# Nanobody variants against an iron-only hydrogenase system regulator

The target is an iron-only hydrogenase system regulator from Pelotomaculum, possibly a single domain of it.

Target sequence: MEKHVCIIGILVNQKSENAPKVQQILTKYGSLILLRSGIPYSKCDRGIINLTVEATPDELDCMTKELSSITDIISKSMILANDANQLQICSL

Starting nanobody, numbered sequentially along the chain: QVQLQESGGGLVQAGGSLRLSCTTSGLTSSIAQLSWFRQAPGEEREFVGAIPRSDGSTDYADSVKGRFTISRDNAKNTFYLQMNSLKTEDTAVYYCAALASVGGRPNVYRYYWGQGTQVTVSS

Predicted structure:
Amino acid sequence: MEKHVCIIGILVNQKSENAPKVQQILTKYGSLILLRSGIPYSKCDRGIINLTVEATPDELDCMTKELSSITDIISKSMILANDANQLQICSL
Amino acid sequence: QVQLQESGGGLVQAGGSLRLSCTTSGLTSSIAQLSWFRQAPGEEREFVGAIPRSDGSTDYADSVKGRFTISRDNAKNTFYLQMNSLKTEDTAVYYCAALASVGGRPNVYRYYWGQGTQVTVSS
């Protein structure tokens, strides 16, 4: 299985009852996470979580589907690098 | 920096019990969460359970709920996995992991991993 390097951005309302569910999902998928950072925005009760993830397409699908199942958060993902063949594009 | 070392793995019969230990060292005050993962041959690393540093609540994978218990001894910087009612499908290398802050920044985290300890459950 080829692995992809992805970034995932998550915007969460910090007062939402669903905010702990985001943390549970991140804990469950911790083996995929290379780096995690976050910024609280106390002025507007929002939080931003940034993830660098290394995962197969199936693992990424599972993680992003669980995140998107939470109705009052926004999550976006971007594939930065695929297997070794697709990494050659960056060296050109 | 955080270092982790697992111990306590071995061979055990199905239905038996085993306790794994994970000793943490280095910047242990930076640890926000301690976790156990496992990996069977040819499989991806699978979540087993986690405990937050401050809240005390525990998360477990469904496959181990009721059989496995996570605990910690802060005085010894040691984190435990008690495994009961072991099954052959529990055979794996078990890893402890720490989610810890990086460079003294409170909102930037990475995982630190132990080297793993083998658990083999025979029928």

The structures here are computed rather than measured, so every effect on binding should be read as a prediction.

## Val108Ile

Val108Ile, in the binder's CDR3, leaves predicted binding about the same. Valine rests against Ser37 in a strand of the target, and isoleucine keeps that contact while its extra carbon reaches Leu35. Both side chains are hydrophobic and branch at the beta carbon, a shape that suits an extended backbone. The longer one fits, but the added contact brings no clear benefit. The starting design remains the template, the best design so far and the basis for the next change.

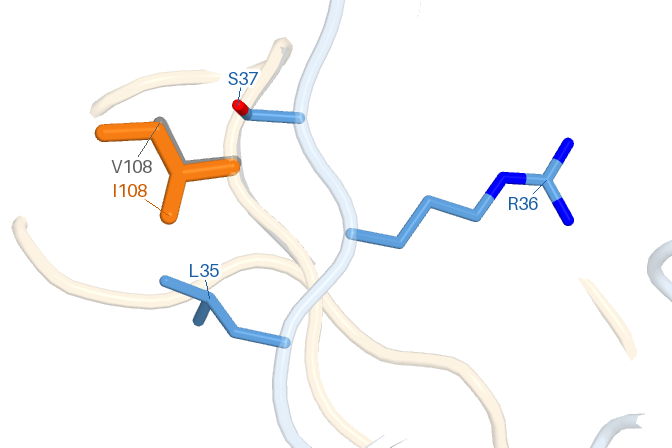
Val108Ile beside target Leu35, Arg36 and Ser37, with the old side chain in gray, the new one in orange and target residues in blue, as in all close-ups. Only one of the repeated predictions is pictured each time, with dashes for its possible hydrogen bonds; a bond that most other predictions lack is treated as absent in the text.

## Gln33Tyr

With Gln33Tyr in CDR1, predicted affinity is essentially unchanged. The binder's glutamine lies against Thr27, in a target helix, and hydrogen bonds to it. Tyrosine gives up both interactions and contacts target Gln23 instead.

The framework contacts shift as well. Binder Phe37 moves from target Gly30 and Ser31 to Thr27 and Lys28, binder Phe47 picks up Gln24, and binder Glu44 is no longer near the like charge of target Glu59. These gains and losses may roughly cancel, and the template keeps Gln33.

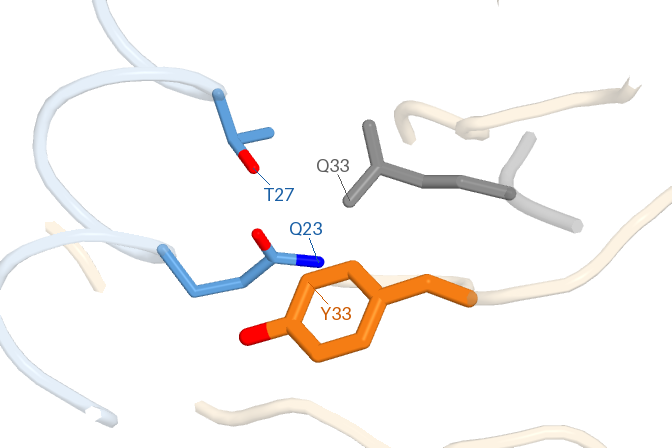
Gln33Tyr with target Gln23 and Thr27.

## Tyr111Phe

The CDR3 change Tyr111Phe is predicted to weaken binding. The binder's tyrosine sits against Gly30, a helical target residue whose lack of a side chain leaves the backbone accessible. The phenylalanine variant has no reliably modelled binding position, so its contacts cannot be read. Only the hydroxyl has been removed, which suggests that a polar group matters here, although the tyrosine shows no hydrogen bond to the target. Tyr111 stays.

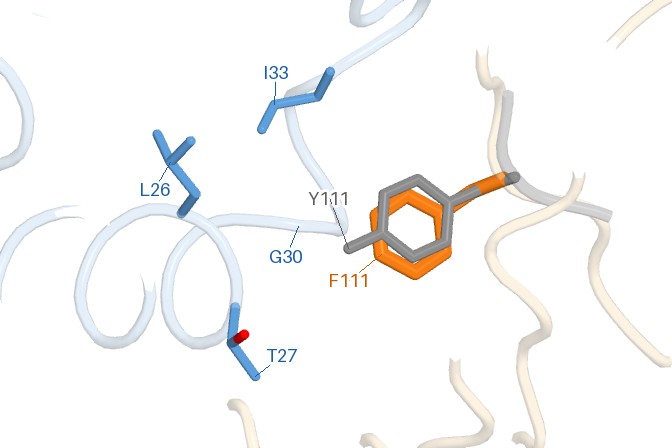
Tyr111Phe with target Leu26, Thr27, Gly30 and Ile33.

## Tyr111Trp

Predicted binding is much weaker with Tyr111Trp. Where the binder's tyrosine lies on target Gly30, tryptophan brings a broader, fused ring system, and the complex can no longer be modelled with confidence. The likeliest reading is that the space against the helix does not accommodate so much rigid bulk. The change is dropped.

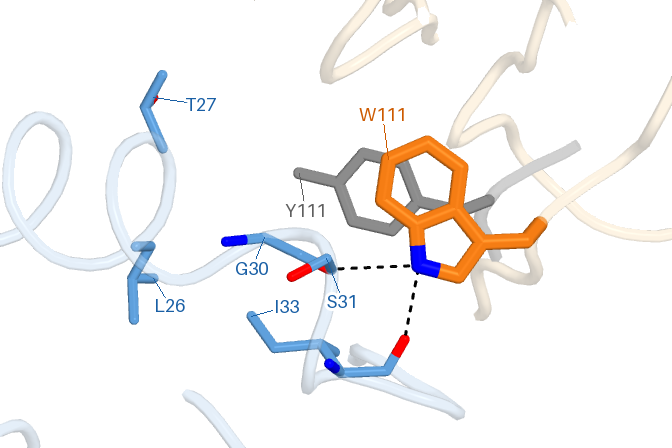
Tyr111Trp with target Leu26, Thr27, Gly30, Ser31 and Ile33.

## Gln33Asp

Gln33Asp makes the modelled interaction weaker. It replaces the binder's neutral hydrogen-bonding partner for target Thr27 with a shorter, negatively charged side chain, and no dependable placement of the nanobody emerges. Losing the hydrogen bond is probably not the whole cause, since tyrosine loses it at no net cost. A carboxylate is expensive to remove from water, and this patch may offer too little in return. The template retains glutamine.

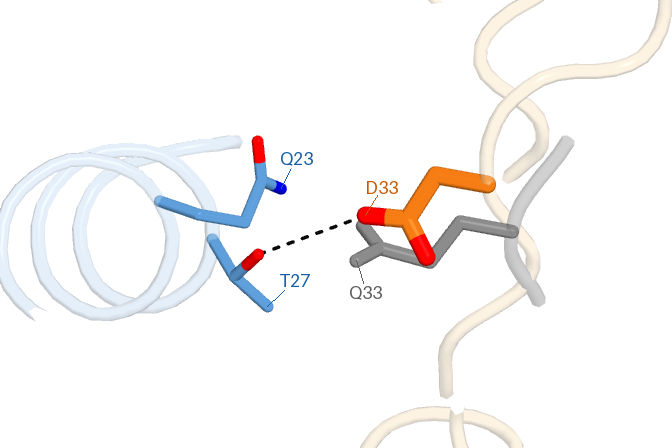
Gln33Asp with target Gln23 and Thr27.

## Asp59Leu

Predicted affinity is higher with Asp59Leu, in the binder's CDR2. Aspartate only grazes Gln24 and Thr27 on the target helix, whereas leucine settles against both. Although these target residues are polar, the methylene groups of glutamine and the methyl of threonine offer surface that a hydrophobic side chain can cover. The gain plausibly comes from this closer fit, from removing a charge beside the interface, or from both. The Leu59 variant becomes the template.

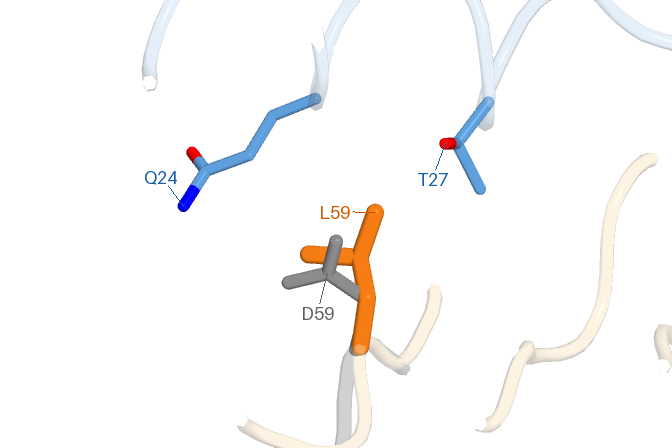
Asp59Leu with target Gln24 and Thr27.

## Tyr111His

On the Leu59 template, Tyr111His makes little difference to predicted binding. The binder's tyrosine now touches target Ile33 as well as Gly30. Histidine stays against Gly30 and forms a hydrogen bond to its backbone, but loses the contact with Ile33. The smaller, polar ring appears to trade some packing for a hydrogen bond on about equal terms. It is tolerated but not carried forward.

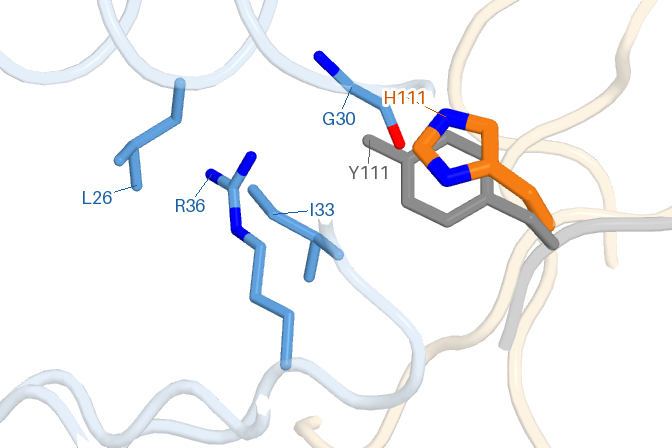
Tyr111His with target Leu26, Gly30, Ile33 and Arg36.

## Tyr109Gln

Tyr109Gln, in CDR3, is predicted to strengthen binding. Before and after the change, this binder position forms a main-chain hydrogen bond with the backbone of Arg36 in the target strand. Neither side chain makes a notable contact with the target, so the contacts do not explain the gain. A flexible, neutral polar side chain may simply sit more comfortably here than a large ring. Gln109 joins Leu59 in the template.

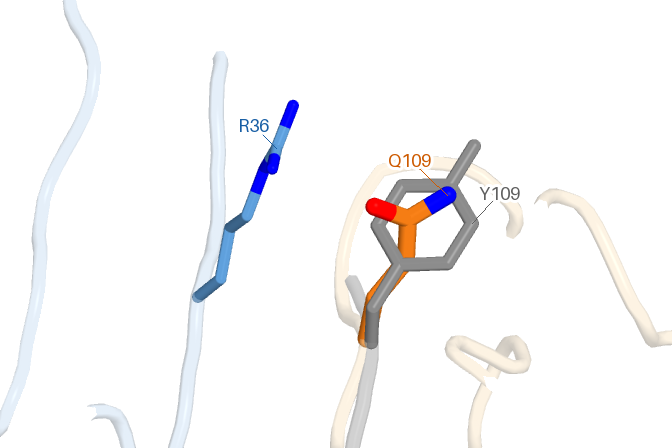
Tyr109Gln with target Arg36.

## Tyr111Gly

The modelled interaction gets much weaker with Tyr111Gly. Glycine removes the binder side chain that covers target Gly30 and Ile33, and the variant has no trustworthy bound arrangement. Nothing remains to pack there or to offer a side-chain hydrogen bond, and glycine may also loosen the part of CDR3 that pairs with the target strand. The template is unchanged.

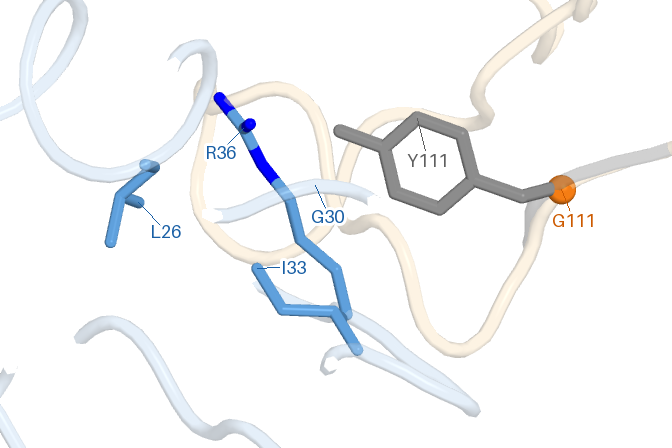
Tyr111Gly laid onto the template's pose, with target Leu26, Gly30, Ile33 and Arg36.

## Tyr111Arg

Predicted affinity is far lower with Tyr111Arg. The binder's tyrosine contacts with target Gly30 and Ile33 give way to a complex too uncertain to interpret. Arginine can donate hydrogen bonds, but it is long and positively charged, and target Arg36 is nearby. Poor fit, charge repulsion or both could be responsible, so polarity alone does not seem sufficient at this position. The variant is set aside.

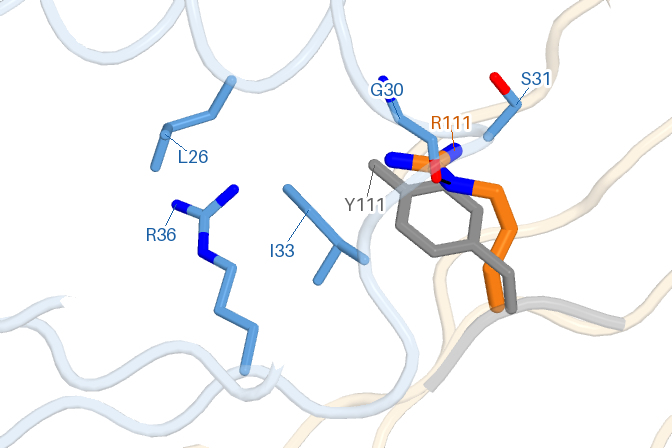
Tyr111Arg with target Leu26, Gly30, Ser31, Ile33 and Arg36.

## Gln109Val

With Gln109Val, predicted binding is weaker. The backbone hydrogen bond to target Arg36 survives, and valine adds a contact with that residue. Elsewhere in CDR3, however, binder Leu99 loses its own contact with Arg36. One interpretation is that the branched valine disturbs how the arginine lies against the loop, displacing a more useful interaction than the one it adds. Gln109 is kept.

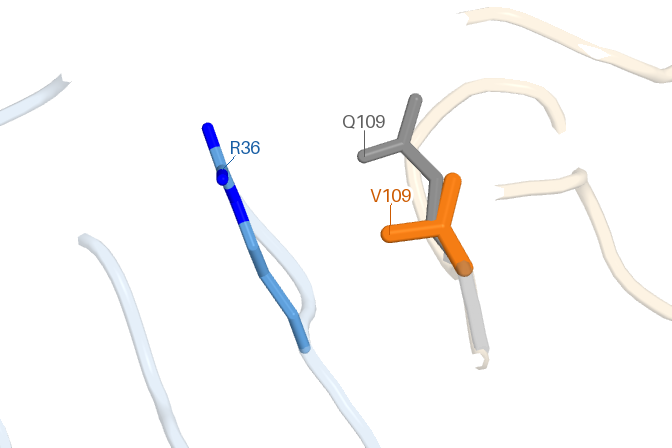
Gln109Val with target Arg36.

## Ala50Leu

Ala50Leu, in CDR2, is predicted to weaken binding sharply. The binder's alanine makes only glancing contact with target Thr27, and with leucine the nanobody finds no convincing position on the target. Binder Gln33, Phe47 and Leu59 already gather around that threonine, so a larger side chain may crowd them or hold the helix away. A light contact does not necessarily mean that there is room to fill. Ala50 remains in the template.

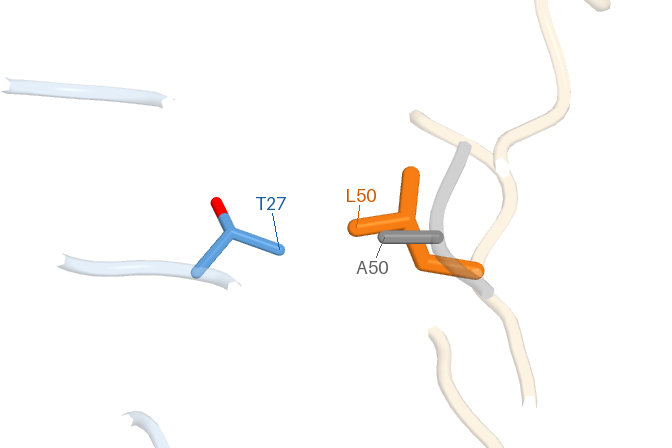
Ala50Leu with target Thr27.

## Gln33Val

Predicted affinity holds roughly steady with Gln33Val. The binder's glutamine hydrogen bonds to target Thr27 and lies against it, while valine merely brushes it. Together with the tyrosine variant, this suggests that the hydrogen bond contributes little overall, and that aspartate's cost has more to do with its charge. With no gain from valine, the template keeps Gln33.

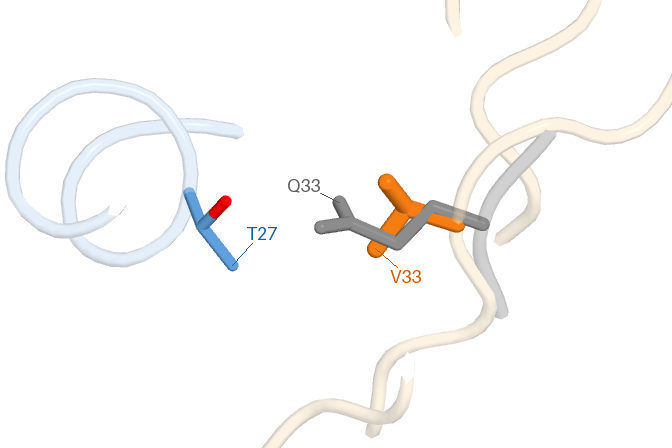
Gln33Val with target Thr27.

## Tyr111Asn

The modelled interaction gets stronger with Tyr111Asn. The binder gives up tyrosine's packing against target Gly30 and Ile33, and the asparagine side chain forms a hydrogen bond to the Gly30 backbone. A compact, neutral amide seems well suited to reaching this accessible main chain without crowding it.

Histidine also hydrogen bonds to that backbone without an overall gain, so the bond alone is unlikely to be the explanation. Asparagine's smaller size may matter, though the histidine variant also differs in having Tyr109. Asn111 is carried forward with Leu59 and Gln109.

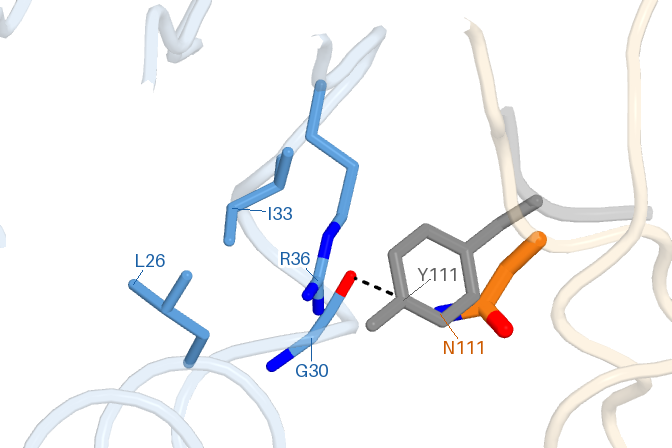
Tyr111Asn with target Leu26, Gly30, Ile33 and Arg36.

## Val108Met

Val108Met leads to much weaker predicted binding. In the current template, the binder's valine rests on target Leu35, while the methionine variant yields no reliable complex. Methionine is also hydrophobic, but it is longer, more flexible and unbranched. Because isoleucine is tolerated in the starting design, beta branching may be what counts, perhaps by steadying the backbone between binder residues 107 and 109, which both hydrogen bond to the target strand. Val108 stays.

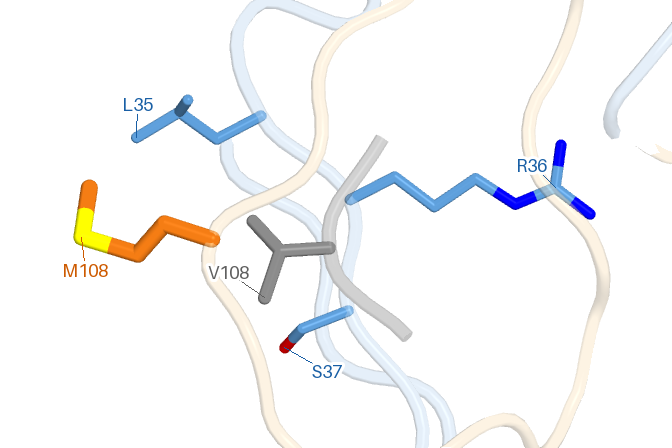
Val108Met with target Leu35, Arg36 and Ser37.

## Gln109Arg

With Gln109Arg, predicted affinity is far lower. The binder's glutamine pairs through its backbone with target Arg36, and the arginine variant cannot be placed with confidence. In principle it could form the same main-chain bond, but doing so would bring two positive side chains close together. Repulsion is a reasonable explanation, and the change is not adopted.

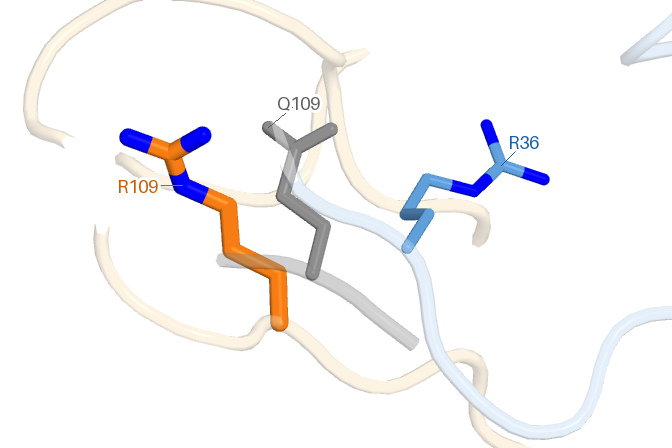
Gln109Arg with target Arg36.

## The final design

The best design is Asp59Leu/Tyr109Gln/Tyr111Asn. Its predicted binding is much stronger than that of the starting nanobody, and its modelled interface is moderately confident.

Final sequence: QVQLQESGGGLVQAGGSLRLSCTTSGLTSSIAQLSWFRQAPGEEREFVGAIPRSDGSTLYADSVKGRFTISRDNAKNTFYLQMNSLKTEDTAVYYCAALASVGGRPNVQRNYWGQGTQVTVSS

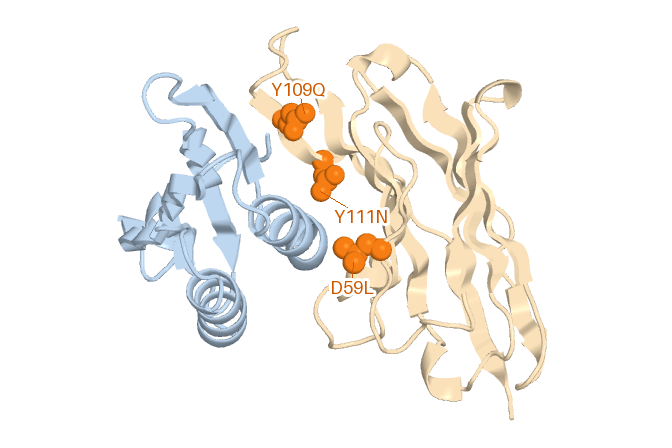
The whole final complex, with the target in pale blue, the binder in pale orange and the side chains changed by Asp59Leu/Tyr109Gln/Tyr111Asn as orange spheres.

## What this target wants from a binder

The predictions favor a binder that pairs with the target's strand and covers the neighboring helical surface. Along the strand, binder Asn107 and Gln109 form backbone hydrogen bonds with Gly38 and Arg36, while Val108 rests on Leu35 and Leu99 on Arg36. Position 108 does best with a beta-branched hydrophobic residue, valine or isoleucine, rather than methionine. At 109, neutral glutamine is favored over tyrosine, valine and especially arginine.

On the helical surface, the models favor leucine over aspartate at binder position 59, against target Gln24 and Thr27, and alanine over leucine at 50. Position 33 accepts varied neutral side chains but fares worse with aspartate. Position 111 prefers a compact, neutral hydrogen-bonding partner for the Gly30 backbone. Asparagine is best, tyrosine and histidine are tolerated, and phenylalanine, tryptophan, glycine and arginine are disfavored.

The framework completes the modelled interface, with binder Phe37 on target Gly30 and Ser31, Phe47 on Thr27 and Lys28, and Trp113 on Ser31. Binder Glu44 forms a salt bridge with target Lys3, although it also lies near the like charge of target Glu59. These positions are not varied, so their individual contributions are unknown. Overall, the predictions favor snug, neutral side chains around the helix and strand, and argue against acidic residues beside target Thr27, positive charge near Arg36 and extra bulk at binder positions 50 and 111.